Redesigning a minibinder against an ECF sigma factor

The target was an RNA polymerase sigma-70 factor of the ECF subfamily, from Bacteroidota.

Target sequence: MKKLSDEELFTMIRLDNERAFTAVFDRYNQPLFRHVYQRTGSETETEEILQNIFISLWKNRQTIVIKDSIRPYLMGAAKRSVFAYYSRTAVEIEHSQLLLARAEPFEYPAEEFMIARELETILDHEVEKMPSTMRQIFLLSRKEHLSVREIASMLSVSEQTVKNNITLASKILRGKLSARHMIQLIPFLLFLS

Starting binder sequence: MSKLDKDDPEDRELYDLVSEMYGDESAENDEFDEEEREDIKNAVKKFKKNPEELREVVERVIE

All structures and binding effects described here were predicted by computation, not measured.

Trial 1 made the swap Glu31Gln at a binder loop residue with no steady target contact. The variant was predicted to be a far weaker binder than the starting design, which remained the incumbent, or best design so far. It could not be placed confidently on the target, a result the contacts did not explain.

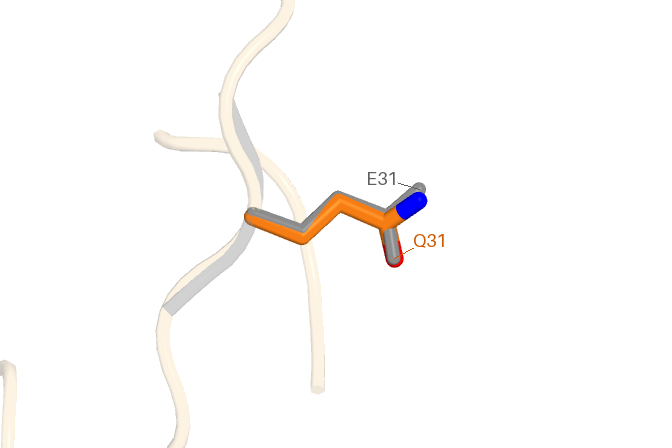
Glu31Gln laid onto the earlier pose, with the old side chain gray and the new one orange; target residues, blue in close-ups, are too distant to appear. The close-ups each come from a single predicted structure, whose polar contacts are dashed; the text goes by what most predictions agree on, which may be fewer bonds.

Trial 2 tested Phe47Tyr in the binder's third helix, where the phenylalanine rested against target Tyr86. Predicted affinity declined steeply. The binder shifted, and Tyr47 met target Ile93, His95 and Leu98, hydrogen-bonding to His95, while binder Lys46 lost touch with Tyr86. The added hydroxyl may have suited the original site poorly.

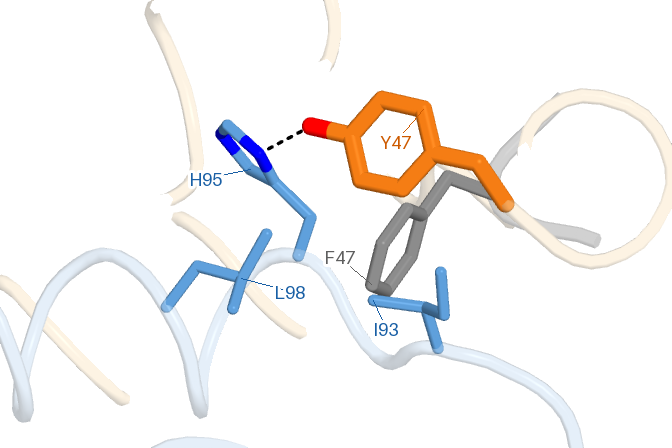
Phe47Tyr with target Ile93, His95 and Leu98, the old binder laid onto the new pose.

Trial 3 introduced Tyr22Ser in the first helix, where the tyrosine lay against target His35, Arg39, Lys79 and Phe83. Modelled binding worsened greatly, and no reliable pose emerged. Serine was probably too small to replace a ring that met both aromatic neighbors and long basic side chains.

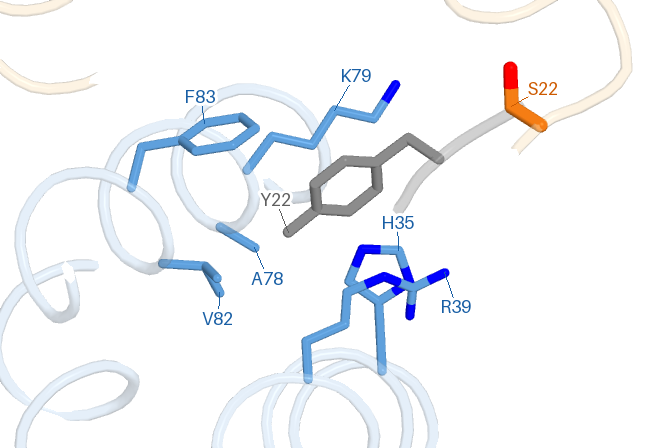
Tyr22Ser on the earlier pose, among target His35, Arg39, Lys79 and Phe83.

Trial 4 made Leu17Ala, also in the first helix, where the leucine touched target Phe83. The swap sharply decreased predicted affinity and left the binder's placement uncertain. Shortening the side chain likely removed hydrophobic cover from the Phe83 ring.

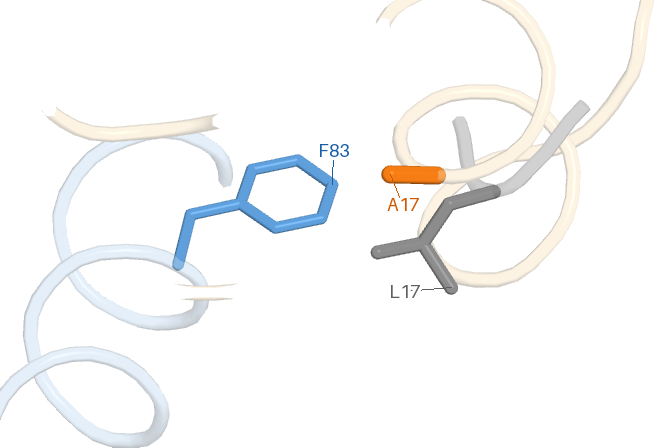
Leu17Ala on the earlier pose, beside target Phe83.

Trial 5 tested Phe32Asp at a binder loop position without a steady target contact. The swap greatly reduced computed affinity, and no convincing complex formed. The contacts gave no reason, though a charge in place of a hydrophobic ring could have unsettled this already acidic loop.

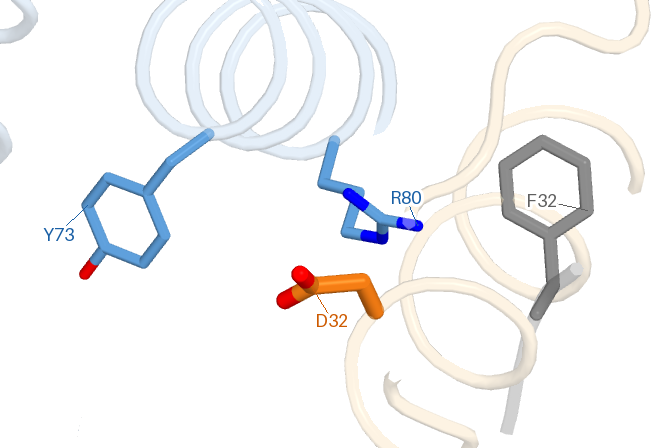
Phe32Asp on the earlier pose, with target Tyr73 and Arg80.

Trial 6 combined Ser26Leu in the second helix with Glu36Asp in the third. Ser26 had hydrogen-bonded to target Lys79, and Glu36 had lain along target Arg80 in a salt bridge. The predicted effect on binding was a large reduction. Leu26 and Asp36 still touched those partners, but without the polar bonds; the pose shifted, and binder Asp30 lost its salt bridge to Lys79. Leucine's side chain cannot hydrogen-bond and aspartate has less reach than glutamate, so either swap could have contributed.

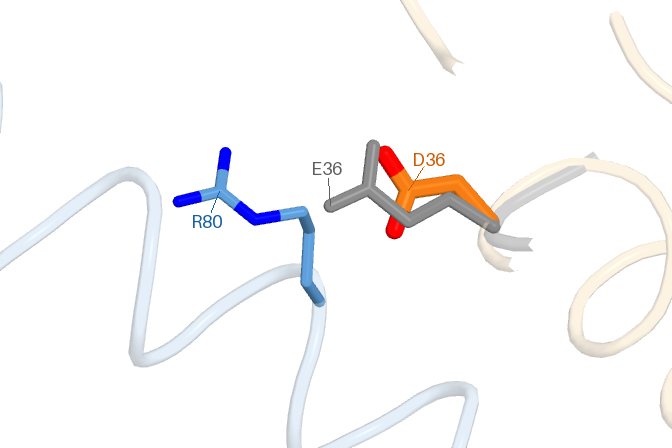
Glu36Asp beside target Arg80.

Trial 7 paired Ser26Val, at the same partner of target Lys79, with Val61Ile in the fourth helix, where the valine touched target Arg39. The variant was predicted to bind far more weakly than the incumbent and had no dependable pose. Losing the serine hydroxyl was a plausible cause shared with trial 6, but neither trial isolated it.

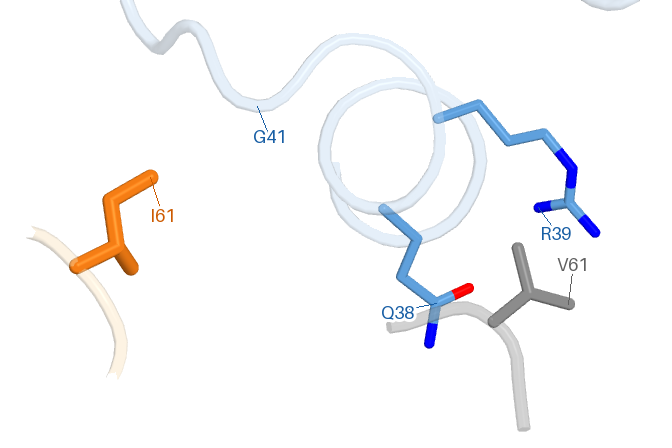
Val61Ile on the earlier pose, near target Gln38, Arg39 and Gly41.

Trial 8 joined Tyr22Phe with Arg60Lys. Tyr22 had contacted target His35, Arg39, Lys79 and Phe83, while Arg60, in the fourth helix, had hydrogen-bonded to the backbone of target Gln38. Computed affinity declined. Phe22 kept the ring's contacts and added target Val82, but Lys60 only grazed target Gln38 and Gly41. The shorter lysine's missing hydrogen bond may have been the cost, although the swaps were not separated.

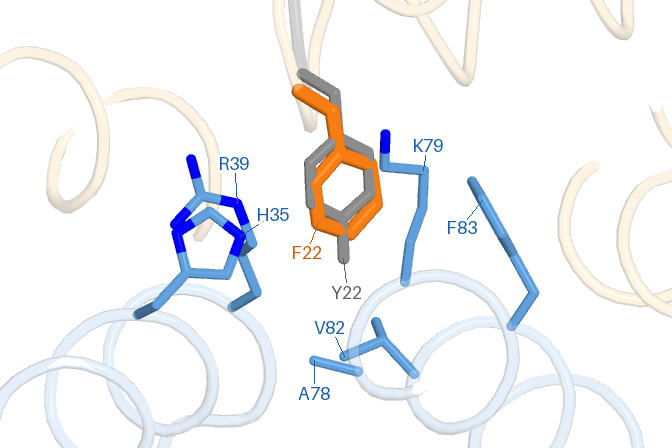
Tyr22Phe among target His35, Arg39, Lys79, Val82 and Phe83.

Trial 9 combined Asp30Glu, at the loop's salt bridge to target Lys79, with Arg60Leu, at the hydrogen bond to target Gln38. Predicted binding worsened greatly, with no trustworthy placement. Leucine could not supply that bond, and the longer glutamate may have misaligned the salt bridge.

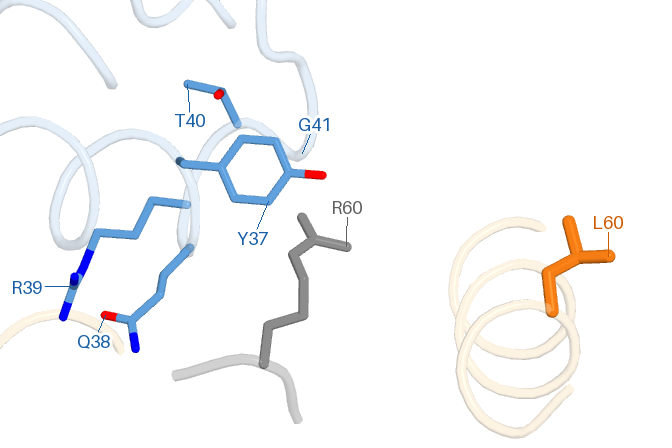
Arg60Leu on the earlier pose, beside target Tyr37 through Gly41.

Trial 10 made Asp39Arg in the binder's third helix. The aspartate had sat against target Phe83, Ala84 and Ser87, hydrogen-bonding to the serine. The swap decreased modelled affinity severely, and the pose became uncertain. A long, positive side chain probably fitted badly in this close-set spot on a target face already bearing basic residues.

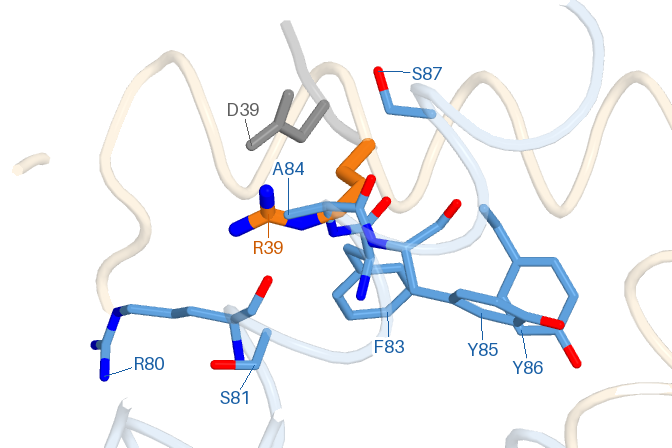
Asp39Arg on the earlier pose, with target Arg80, Phe83, Ala84 and Ser87.

Trial 11 paired Asp7Ser, in a loop with no steady target contact, with Tyr22Phe, at the ring touching target His35, Arg39, Lys79 and Phe83. The pair enhanced predicted affinity, and both swaps entered the incumbent. Phe22 again added target Val82. Elsewhere, binder Phe32 and Lys46 settled against target Lys79 and Thr89 respectively, while binder Met21 lost its packing against Arg39. Phenylalanine may have suited the partly hydrophobic site, but neither swap could be credited alone. The contrast with trial 8 suggested that Arg60Lys had been the liability there.

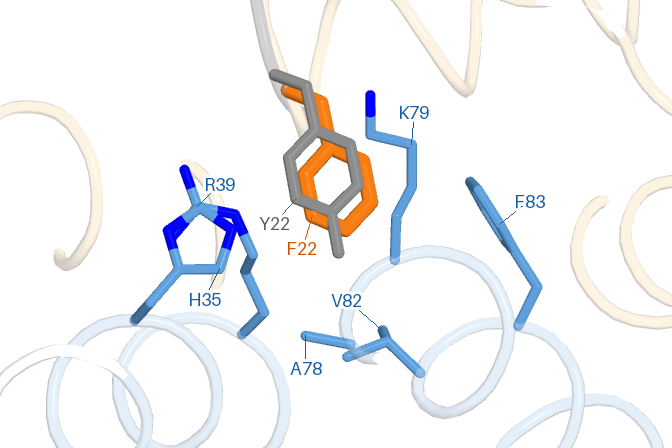
Tyr22Phe with target His35, Arg39, Ala78, Lys79, Val82 and Phe83.

Trial 12 combined Asp30Glu with Lys46Asp. Asp30 had paired with target Lys79, and Lys46, in the third helix, had touched target Tyr86, Thr89 and Ala90, hydrogen-bonding to Thr89. Against the new incumbent, the computed effect on binding was a large reduction, and no reliable pose was found. Aspartate may have been too short to replace lysine, though Asp30Glu, shared with trial 9, was also suspect.

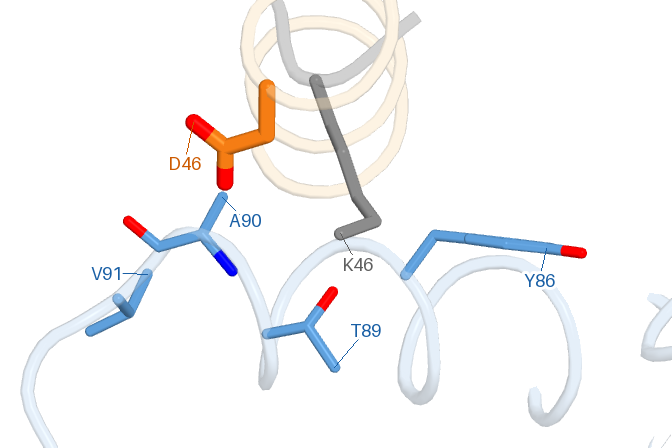
Lys46Asp on the earlier pose, near target Tyr86, Thr89, Ala90 and Val91.

Trial 13 tested Met21Ile with Ser26Val. Met21, in the first helix, had nestled against target Phe83 and Tyr86 and made a backbone hydrogen bond to target Arg39; Ser26 had bonded to target Lys79. The variant was predicted to be a much weaker binder and could not be placed with confidence. Both new residues branch close to the backbone, which can strain helices, and the serine hydroxyl was again missing, so the cause remained ambiguous.

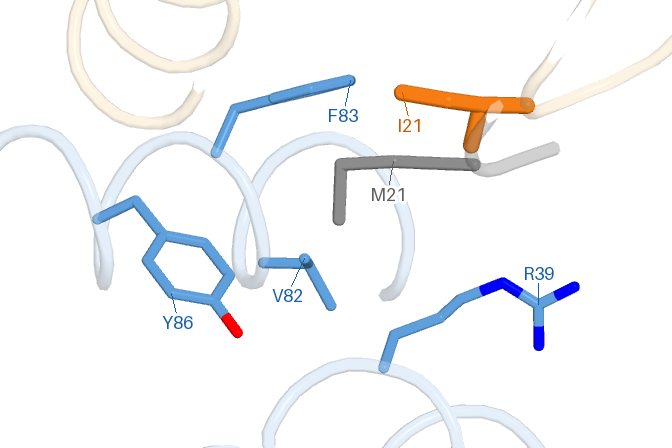
Met21Ile on the earlier pose, among target Arg39, Val82, Phe83 and Tyr86.

Trial 14 made Ile62Lys in the fourth helix, where the isoleucine had no steady target contact. Predicted affinity improved, and the swap joined the incumbent. Lys62 made no steady contact either, and binder Lys46 lost its packing against target Thr89, so the contacts did not explain the gain. Lysine may simply have suited a position near the chain's end better.

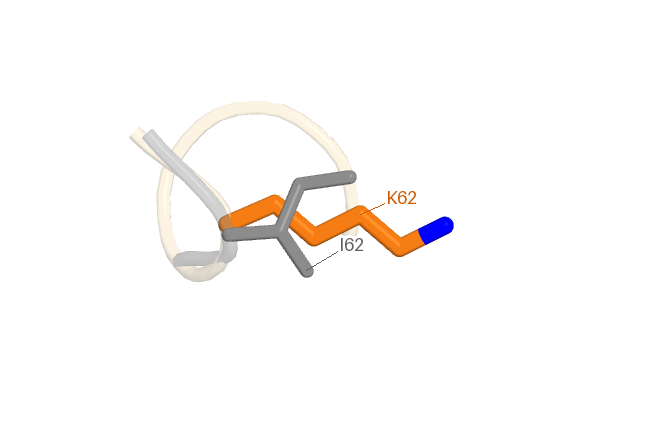
Ile62Lys, with no target residue close enough to be drawn.

Trial 15 introduced Met21Tyr at the methionine that touched target Phe83 and Tyr86 and bonded through its backbone to target Arg39. Modelled binding worsened greatly, leaving no credible pose. A rigid, bulky ring probably could not follow the contours that flexible methionine did.

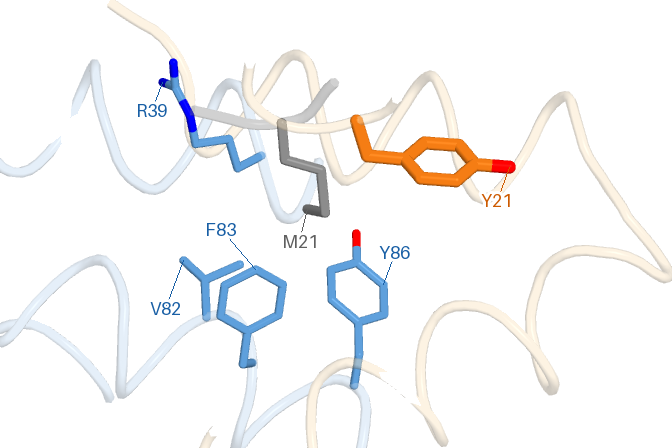
Met21Tyr on the earlier pose, with target Arg39, Val82, Phe83 and Tyr86.

Trial 16 tested Lys46Tyr, where the lysine lay against target Tyr86 and Ala90 and hydrogen-bonded to Thr89. The swap increased predicted affinity and was carried into the incumbent. Tyr46 gave up the hydrogen bond but spread across target Tyr86, Thr89, Ala90 and Ile93. Broader coverage of this largely nonpolar stretch of helix likely outweighed the lost bond.

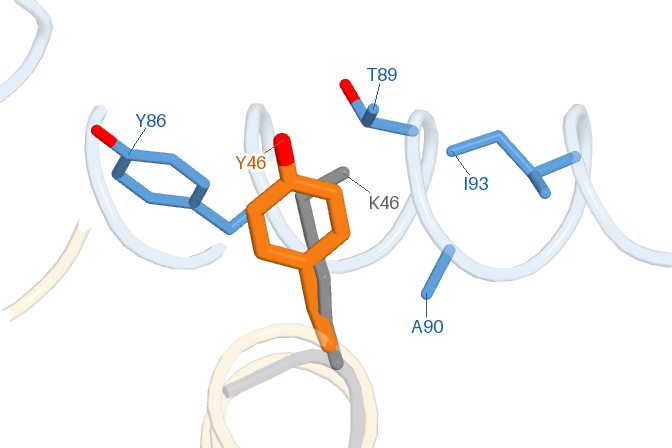
Lys46Tyr with target Tyr86, Thr89, Ala90 and Ile93.

Trial 17 repeated Met21Tyr, now with Tyr46 present and the methionine still contacting target Arg39, Phe83 and Tyr86. The swap greatly reduced computed affinity. This time a pose emerged, in which Tyr21 kept the backbone hydrogen bond and pressed against target Arg39, Val82, Phe83 and Tyr86. These contacts did not explain the loss, but they showed that touching more of the target need not help; the ring may have crowded the site.

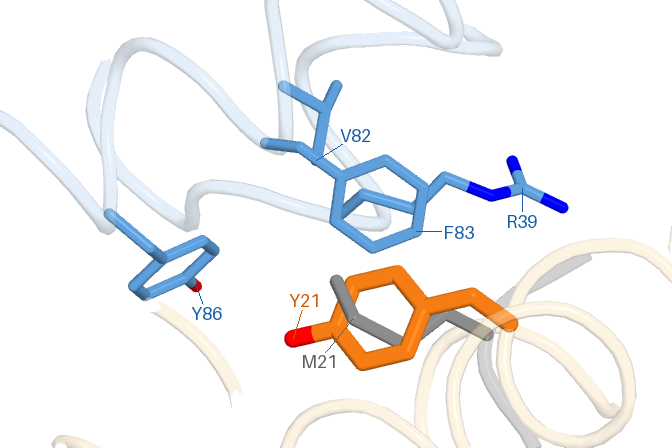
Met21Tyr among target Arg39, Val82, Phe83 and Tyr86.

Trial 18 made Asn42Gly in the third helix, where the asparagine touched and hydrogen-bonded to target Ser87. The predicted effect on binding was roughly neutral, and the incumbent stayed. Gly42 only brushed target Tyr86, Ser87 and Ala90, while binder Asp39 lost its bond to Ser87 and binder Met21 its contact with target Phe83. The hydrogen bonds to Ser87 therefore seemed to contribute little.

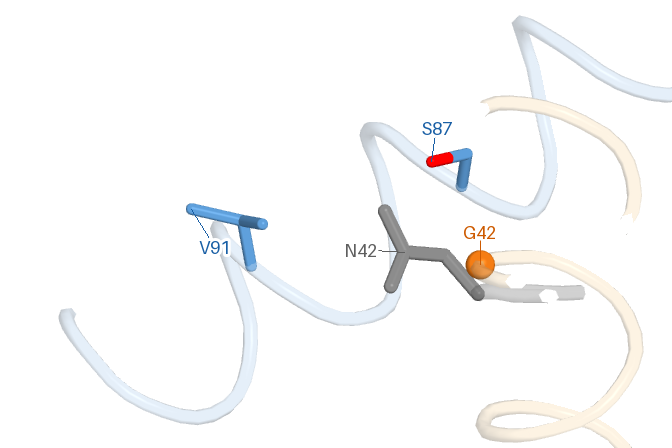
Asn42Gly near target Ser87 and Val91.

The best design overall was that of trial 16, carrying Asp7Ser, Tyr22Phe, Lys46Tyr and Ile62Lys. It was predicted to bind far better than the starting design, with a confidently modelled interface.

Final binder sequence: MSKLDKSDPEDRELYDLVSEMFGDESAENDEFDEEEREDIKNAVKYFKKNPEELREVVERVKE

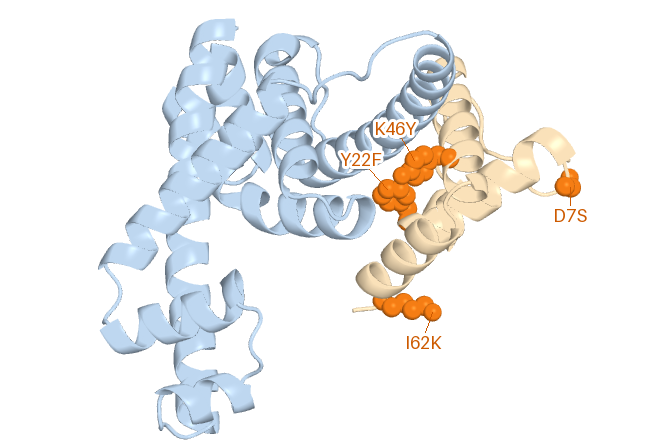
The final complex, with the target pale blue, the binder pale orange and the side chains that differ from the start as orange spheres.

The predictions favored a binder that surrounded target Phe83 and Tyr86 with well-fitted hydrophobic side chains. Binder Leu17, Val18, Met21, Phe22 and Ile40 covered the former, and Met21, Tyr46 and Phe47 the latter. The preferred choices were leucine over alanine at 17, flexible methionine at 21, an aromatic ring at 22, tyrosine reaching toward target Ile93 at 46, and a ring without a hydroxyl at 47.

Around that center, the favored designs kept polar links from binder Ser26 and Asp30 to target Lys79, from Glu36 to target Arg80, and from Arg60 to the backbone of target Gln38, although these were tested only in paired swaps. Binder Asn42 appeared dispensable, and lysine was preferred to isoleucine at 62. The predictions argued against shrinking binder residues 17 or 22 to very small side chains, placing tyrosine at 21 or 47, or putting arginine at 39. They also disfavored Glu31Gln and Phe32Asp, a warning that a loop residue without steady target contacts was not necessarily free to change.